The target is a bacterial phosphopantetheine adenylyltransferase, an enzyme of coenzyme A biosynthesis. Its binding site combines a largely hydrophobic helix face with neighboring loops and a cluster of charged side chains. A 63-residue minibinder meets it with a strand, a loop and a helix.

Target sequence: MVSVAVFAGTFDPFTVGHLDIVRRASTHFETLYVSVCPNPGKQLPRFSLEQRLELIRDAVRGIDNVRVAHFEGLLVEHCRLVGADCIVRGIRSGQDVEYERMLESVNKKLDSKIETIFLLSKPEYCHISSSLVRQLMDINIGIEDLVPNAENGIFKRMND

Starting binder: EIEVEIEELDDDGETKRITVRDGDIEVYVTFPGRPDEDDDDFWELVNQLIQYLKALLKRLKKQ

Here is the predicted structure of the unmutated complex.
Amino acid sequence: MVSVAVFAGTFDPFTVGHLDIVRRASTHFETLYVSVCPNPGKQLPRFSLEQRLELIRDAVRGIDNVRVAHFEGLLVEHCRLVGADCIVRGIRSGQDVEYERMLESVNKKLDSKIETIFLLSKPEYCHISSSLVRQLMDINIGIEDLVPNAENGIFKRMND
Amino acid sequence: EIEVEIEELDDDGETKRITVRDGDIEVYVTFPGRPDEDDDDFWELVNQLIQYLKALLKRLKKQ
């Protein structure tokens, strides 16, 4: 069975939907990396890399086999560096499937030994995205139900 | 110098193309568009496609 996996994303910020995927995926691997990747379509992310890493570390603190990392460049190269032979991705909608199929095809061409698995978001999380969180923050609507430990000191200080 | 271009192939935004070029050599990929370009999943795909094209271009320059 596959022993190490990577769940990668920009996580700007990490959401309860992401945490649900992490919790479910972590039961199937000896180690699950939650790996922050760059966001090339934006000049400035809402949260710095260090802020995103800190939020994730706090959110996954109770899950013993989860590690937090970051990378630049190709996801499959990151997988090789951490010893992962599996990529985990979440699917919120049918449109996600189309994009995820294309990413899987590219990754397979780059390294045929790395397998991608998909977890469907639970119905209660399908509407939750990092962009929704950022939009609500911009108009000062509370987001505590969308971000893990949002009332915690870490996130509250970043949001101040 | 490596140039990256993202362009719409139709008026409806249903199909996009990423082109990566270095001098006279270029590689490209087409992929489905998305109405909300603030979507993190869309930009994560775009980034990985750009990285893939850069890797492919590097191999082609080596002949």

Every structure and every effect on binding described here comes from computation, not experiment. Each round alters the parent sequence, meaning the best design so far. Substitutions are always in the binder, and the residues they contact belong to the target.

## Round 1: E44Q+Q48S

Binder Glu44 lies against the target's Gly9 and Thr10, hydrogen bonding to Thr10 and forming a salt bridge with Arg89. One helical turn along, Gln48 hydrogen bonds to the backbone of Gly73 and Leu75 and touches Leu103.

The model suggests that E44Q+Q48S leaves affinity far lower than before. No reliable bound structure emerges. Removing a charge and shortening a hydrogen-bonding side chain may be too much at once.

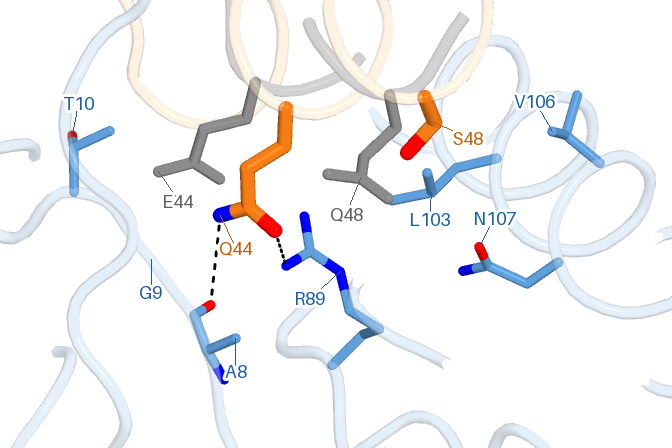
E44Q+Q48S near target Thr10, Arg89 and Leu103, with old side chains in gray, new ones in orange and target residues in blue. Throughout, dashed lines are the polar contacts of just the one model drawn; the description keeps to bonds found in a majority of the models.

## Round 2: Q48A+Q51E

This pair removes Gln48's amide and puts a charge on binder position 51, which rests against the target's Gly73 and Leu74.

The predicted effect on binding is neutral. Ala48 only grazes Leu103 and Val106, Glu51 keeps the old packing, and binder Asp40 gains a hydrogen bond to Ser130. Gln48's hydrogen bonds appear dispensable in this setting.

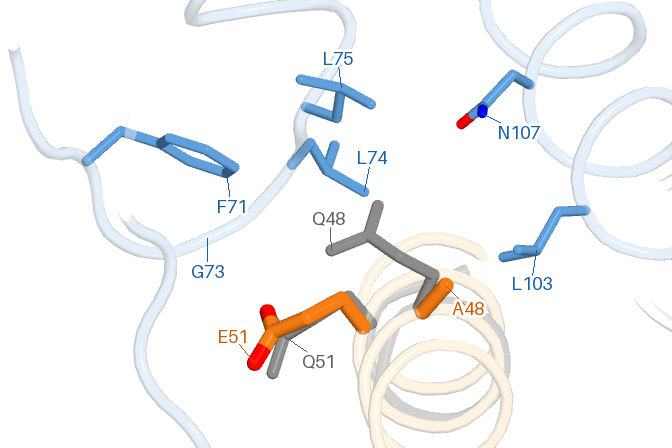
Q48A+Q51E beside target Gly73, Leu74, Leu75 and Leu103.

## Round 3: D41I+E44A

Binder Asp41 pairs with the target's Arg92 but sits close to the like charges of Asp96 and Glu100. Glu44 holds Thr10 and Arg89.

Relative to the parent sequence, D41I+E44A is predicted to bind about the same. Ile41 packs against Asp96, Tyr99 and Glu100, Ala44 makes little contact, and the binder's loop loses its backbone hydrogen bonds to Tyr99. New packing and reduced repulsion may offset the lost polar contacts.

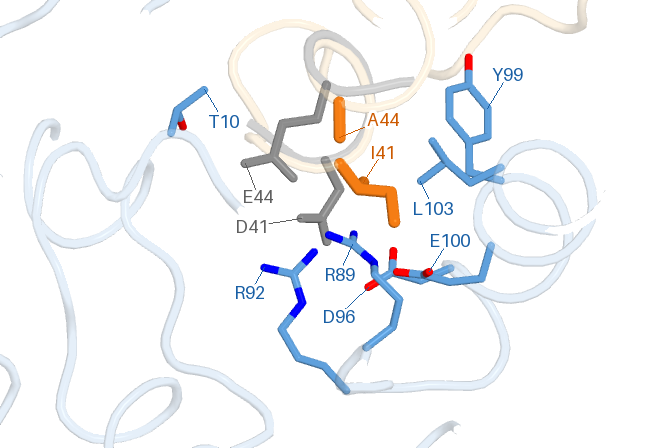
D41I+E44A among target Thr10, Arg89, Arg92, Asp96, Tyr99 and Glu100.

## Round 4: W43F+Q51E

Binder Trp43 leans on Gly41 in a target loop, while Gln51 rests on Gly73 and Leu74.

Our calculations indicate that W43F+Q51E is neutral toward complex formation. Phe43 settles against the target's Pro40 and Gln43, and Glu51 again retains its neighbors. Tryptophan's larger ring seems unnecessary here.

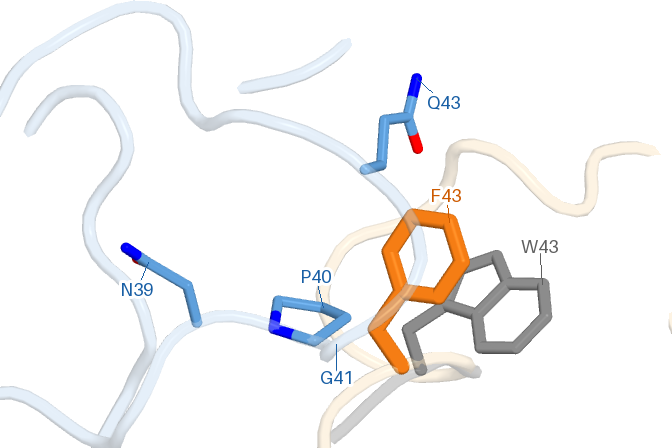
W43F beside the target's Asn39, Pro40, Gly41 and Gln43.

## Round 5: D40L+L49K

Binder Asp40 forms salt bridges with the target's Lys42 and Arg134, and Leu49 sits against Met102.

In the model, D40L+L49K seems to hurt badly, leaving no dependable complex. Each substitution is a plausible mismatch: one brings a hydrocarbon into polar surroundings, the other a charge onto a hydrophobic surface.

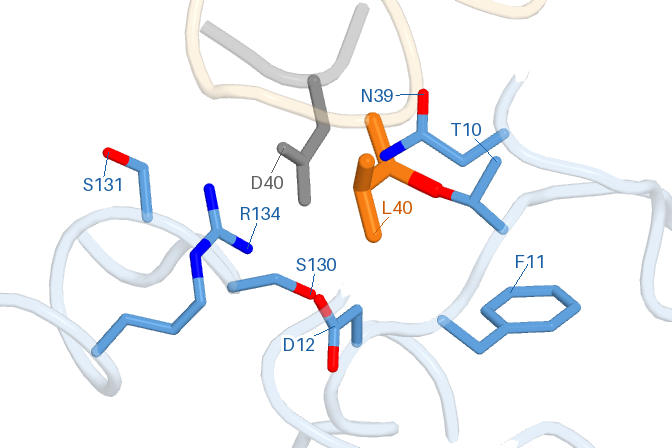
D40L near target Thr10, Asp12, Ser130 and Arg134.

## Round 6: F31M+G33A

Phe31, on the binder's strand, touches the target's Met102. Just beyond it, Gly33 makes a backbone hydrogen bond to Tyr99.

Predicted binding by the F31M+G33A variant resembles that of the parent sequence. Met31 still reaches Met102, Ala33 only brushes Tyr99, and binder Arg34 picks up contact with Gln95. A flexible hydrophobic chain can apparently stand in for the ring.

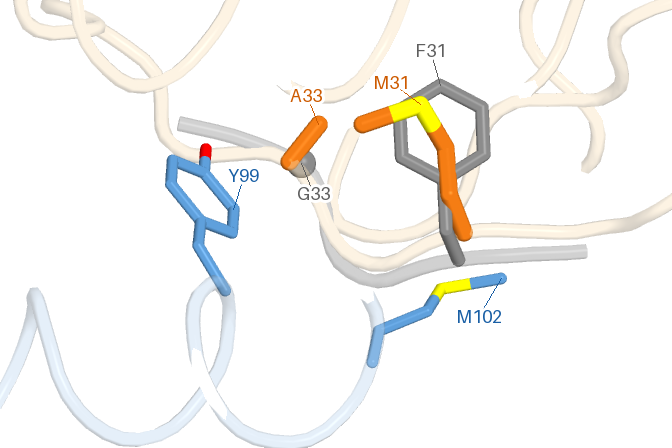
F31M+G33A next to target Tyr99 and Met102.

## Round 7: R34F+L49A

Binder Arg34 forms a salt bridge with the target's Asp96, lies near Arg92, and meets Tyr99 through packing and a backbone hydrogen bond. Leu49 covers Met102.

The model suggests that R34F+L49A leaves affinity much lower, and it cannot place the binder with confidence. Losing the salt bridge, the leucine packing or both could be responsible.

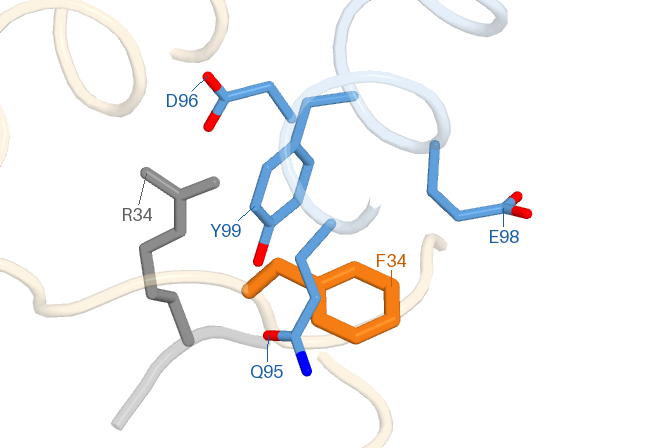
R34F near target Gln95, Asp96, Glu98 and Tyr99.

## Round 8: Q48E

Here the only change is to binder Gln48, whose amide engages the target's backbone at Gly73 and Leu75.

Q48E has no appreciable computed effect on binding. Glu48 stays against Leu103 and hydrogen bonds to Asn107 instead, while the binder's loop loses its backbone bonds to Tyr99. Finding another polar partner may be what makes the charge tolerable.

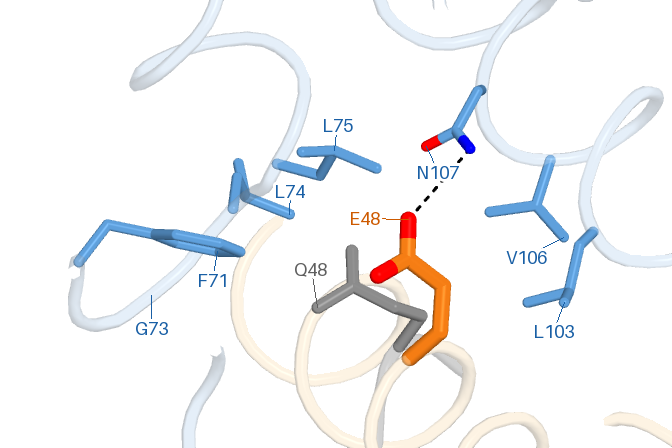
Q48E among target Gly73, Leu75, Leu103 and Asn107.

## Round 9: E44R+L45D

This pair reverses the charge of binder Glu44, the partner of Arg89, and adds one at Leu45, which nestles against the target's Tyr99, Met102 and Leu103.

Relative to the parent sequence, E44R+L45D is expected to bind worse, and its placement is uncertain. Arginine could repel Arg89, and aspartate would be costly to bury against hydrophobic side chains.

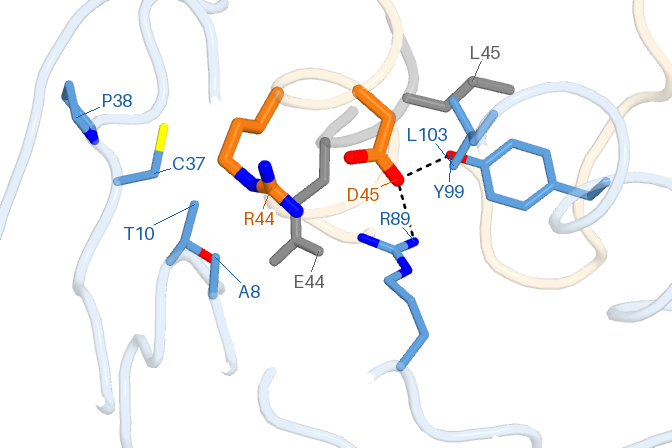
E44R+L45D near target Thr10, Arg89, Tyr99 and Leu103.

## Round 10: E44I+L45Y

The same binder positions change again, with Glu44 facing Thr10 and Arg89, and Leu45 facing the target's hydrophobic helix surface.

Our calculations indicate that E44I+L45Y strongly disfavors complex formation. With no credible structure, the cause is open. Branched isoleucine may fit poorly, or tyrosine's hydroxyl may lack a partner.

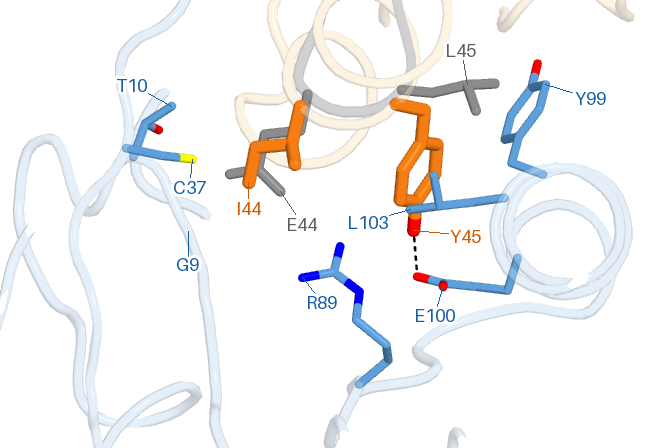
E44I+L45Y near target Gly9, Arg89, Tyr99 and Leu103.

## Round 11: D38E+L45F

Asp38, in the binder's loop, just skims the target's Ser131 and Arg134. Leu45 contacts Tyr99, Met102 and Leu103.

The D38E+L45F change seems to do nothing to predicted binding. Glu38 remains peripheral, and Phe45 lies against Tyr99 and Met102. The surface apparently has room for a nonpolar ring.

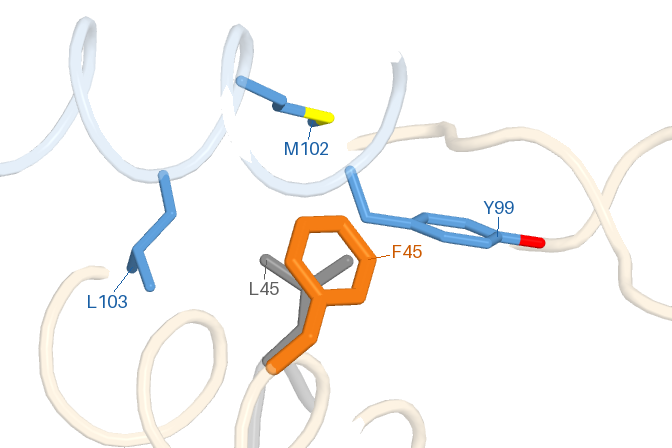
L45F against target Tyr99, Met102 and Leu103.

## Round 12: L45S+N47P

Both substitutions fall in the binder's helix, where Leu45 covers the patch around the target's Met102 and Asn47 touches Pro40.

Modelled binding by L45S+N47P trails that of the parent sequence by a wide margin, with no convincing arrangement of the chains. Serine probably leaves the patch poorly covered, and proline tends to disrupt helices.

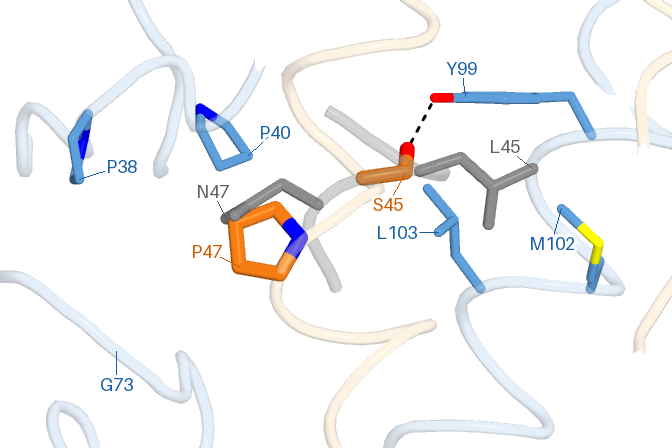
L45S+N47P near target Pro40, Tyr99, Met102 and Leu103.

## Round 13: E44M+Q48A

This pair replaces binder Glu44, which bonds to the target's Thr10 and Arg89, and Gln48, which bonds to the backbone of Gly73 and Leu75.

The model suggests that E44M+Q48A leaves affinity lower than before. Met44 reaches Ala8, Gly9, Cys37, Arg89 and Leu103, while Ala48 hardly touches the target. The extra packing may not make up for the lost polar contacts, though this round cannot separate the substitutions.

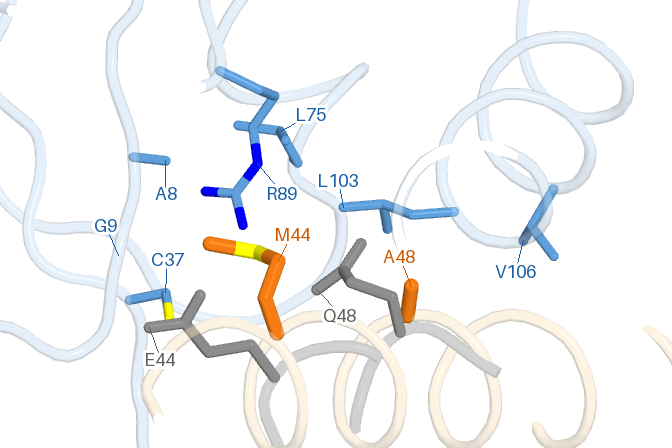
E44M+Q48A among target Ala8, Cys37, Leu75, Arg89 and Leu103.

## Round 14: F31W

This substitution enlarges binder Phe31, the strand residue resting on the target's Met102.

F31W is predicted to be unfavorable for binding, and the model finds no trustworthy complex. Since phenylalanine and methionine are both accommodated, tryptophan may simply be too bulky.

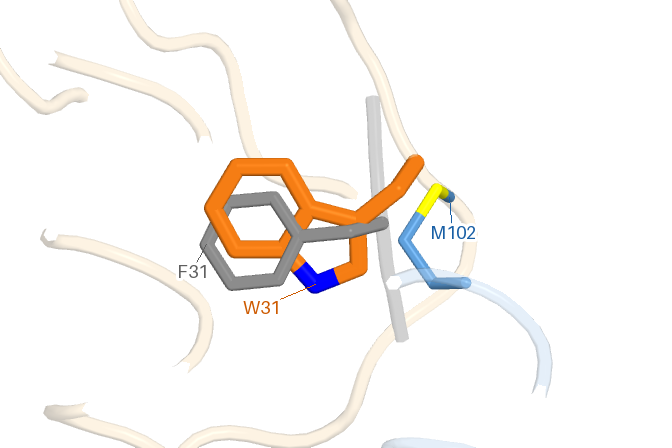
F31W beside target Met102.

## Round 15: E44M

Binder Glu44, with its bonds to the target's Thr10 and Arg89, now changes to methionine on its own.

Relative to the parent sequence, E44M is predicted to bind better, so it becomes the new parent. Met44 packs against Ala8, Cys37 and Arg89. Other binder residues take over the polar partners: Asp40 bonds to Thr10 and Asp41 pairs with Arg89, while Asp38 gains a salt bridge to Arg134.

Methionine probably fills a partly nonpolar recess better than glutamate does. Round 13 differs only by Q48A, so Gln48 appears to matter once Met44 is present.

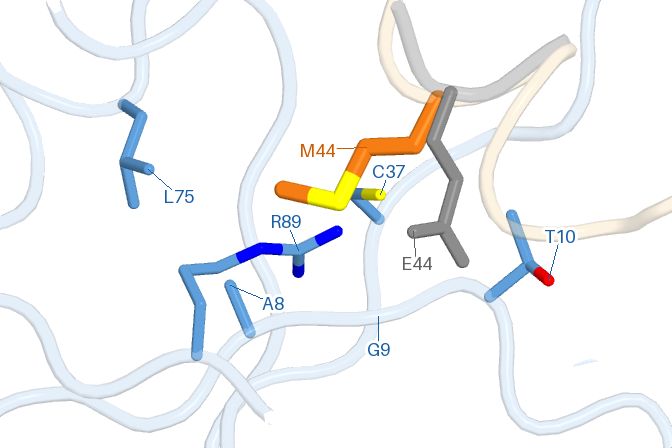
E44M among target Ala8, Thr10, Cys37 and Arg89.

## Round 16: D41F+Q48A

In the new parent, binder Asp41 pairs with the target's Arg89 and Arg92, close to Asp96 and Glu100. Gln48 keeps its backbone partners and packs against Leu74, Leu75 and Leu103.

Our calculations indicate that D41F+Q48A heavily disfavors complex formation, and the bound structure is uncertain. Q48A is already costly alongside Met44, and replacing Asp41's salt bridges with a bulky ring probably compounds the loss.

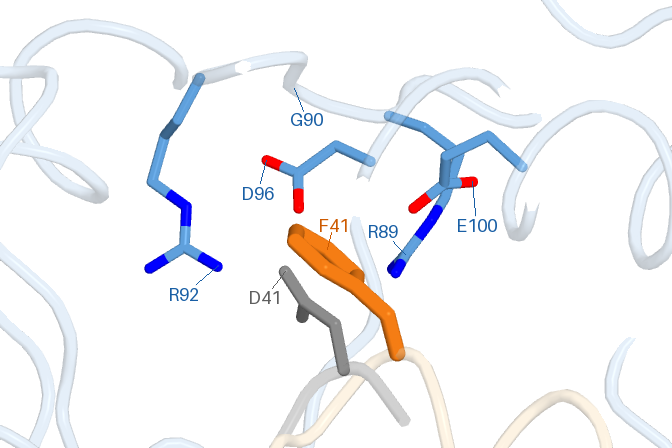
D41F among target Arg89, Arg92, Asp96 and Glu100.

## Round 17: F42Y+L45F

Binder Phe42 touches the target's Tyr99, and Leu45 spans Tyr99, Met102 and Leu103.

In the model, F42Y+L45F seems to help, and both substitutions join Met44 in the parent sequence. The new rings keep the same partners, while binder Asp38 lets go of Arg134 and Asp41 of Arg89. Fuller coverage of the hydrophobic patch is plausible, but the contacts do not explain the gain or assign it to either substitution.

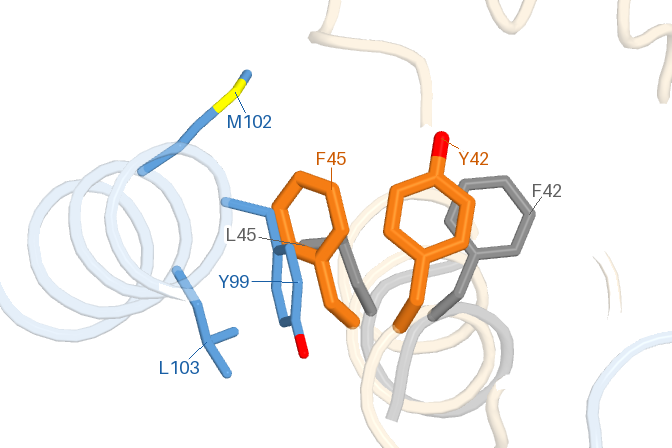
F42Y+L45F against target Tyr99, Met102 and Leu103.

## Round 18: D40S+W43Q

Binder Asp40 now hydrogen bonds to the target's Thr10 and pairs with Arg134. Trp43 makes only glancing contact with Asn39 and Pro40.

Predicted binding by D40S+W43Q surpasses that of the parent sequence, and both substitutions carry forward. Ser40 hydrogen bonds to Thr10, Ser130 and the backbone of Asp12, while the binder's Gln43 settles on Pro40. New hydrogen bonds also link binder Asp36 to Ser131, Asp38 to Arg134 and Asp41 to His18. Smaller polar side chains may let this end of the helix seat more closely, although their separate contributions are unknown.

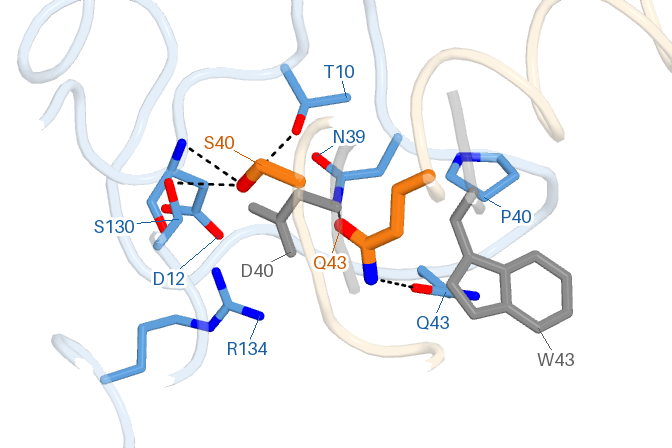
D40S+W43Q near target Thr10, Asp12, Pro40, Ser130 and Arg134.

## Round 19: F45Y+A55T

Binder Phe45 lies across the target's Tyr99, Met102 and Leu103, while Ala55 is at the fringe of Leu74.

The model suggests that F45Y+A55T leaves affinity lower than before. Both new residues keep the same neighbors, so the contacts offer no explanation. A buried hydroxyl at position 45 could be costly, consistent with round 10, but threonine also suits a helix less well than alanine.

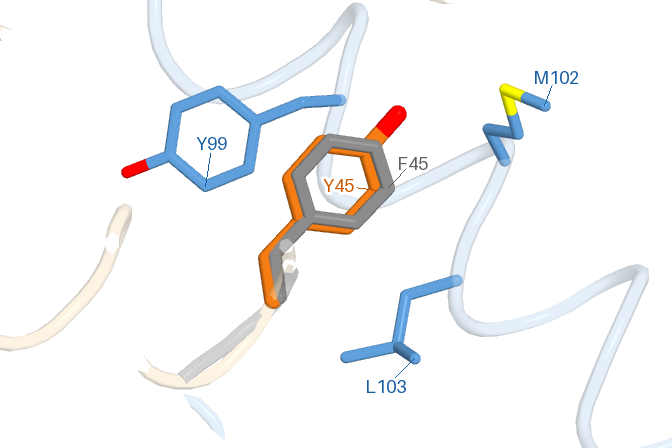
F45Y against target Tyr99, Met102 and Leu103.

## What the target wants

The best design comes from round 18 and carries D40S+F42Y+W43Q+E44M+L45F. It is predicted to bind far better than the starting binder, with a confidently modelled interface.

Final binder: EIEVEIEELDDDGETKRITVRDGDIEVYVTFPGRPDEDDSDYQMFVNQLIQYLKALLKRLKKQ

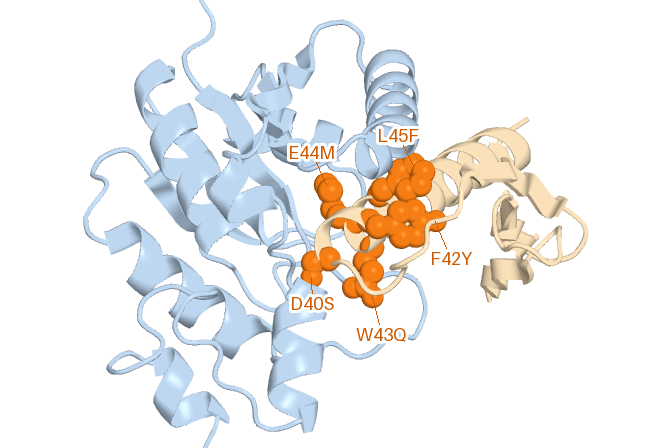
The final complex, with the target in pale blue, the binder in pale orange and side chains that differ from the start as orange spheres.

The predictions favor hydrophobic cover for the target's Tyr99, Met102 and Leu103, supplied by binder Phe31, Tyr42, Phe45 and Leu49. Position 31 accepts phenylalanine or methionine, and position 45 leucine or phenylalanine. Binder Tyr52 extends this cover to Val106 and Leu110, though it goes untested.

At binder position 44, they favor methionine reaching toward the target's Ala8 and Cys37, together with Gln48 bonding to the backbone of Gly73 and Leu75. Around the start of the helix, they favor polar residues: serine at 40 by Thr10 and Ser130, paired with glutamine at 43 by Pro40. Binder Asp41 and Arg34 remain as charge partners for Arg92 and Asp96.

The predictions argue against tryptophan at 31 and against trimming Gln48 to alanine alongside Met44. Polar or charged residues at 45, lysine or alanine at 49, leucine at 40 and proline within the helix also look best avoided, though each appears only in combination with another substitution.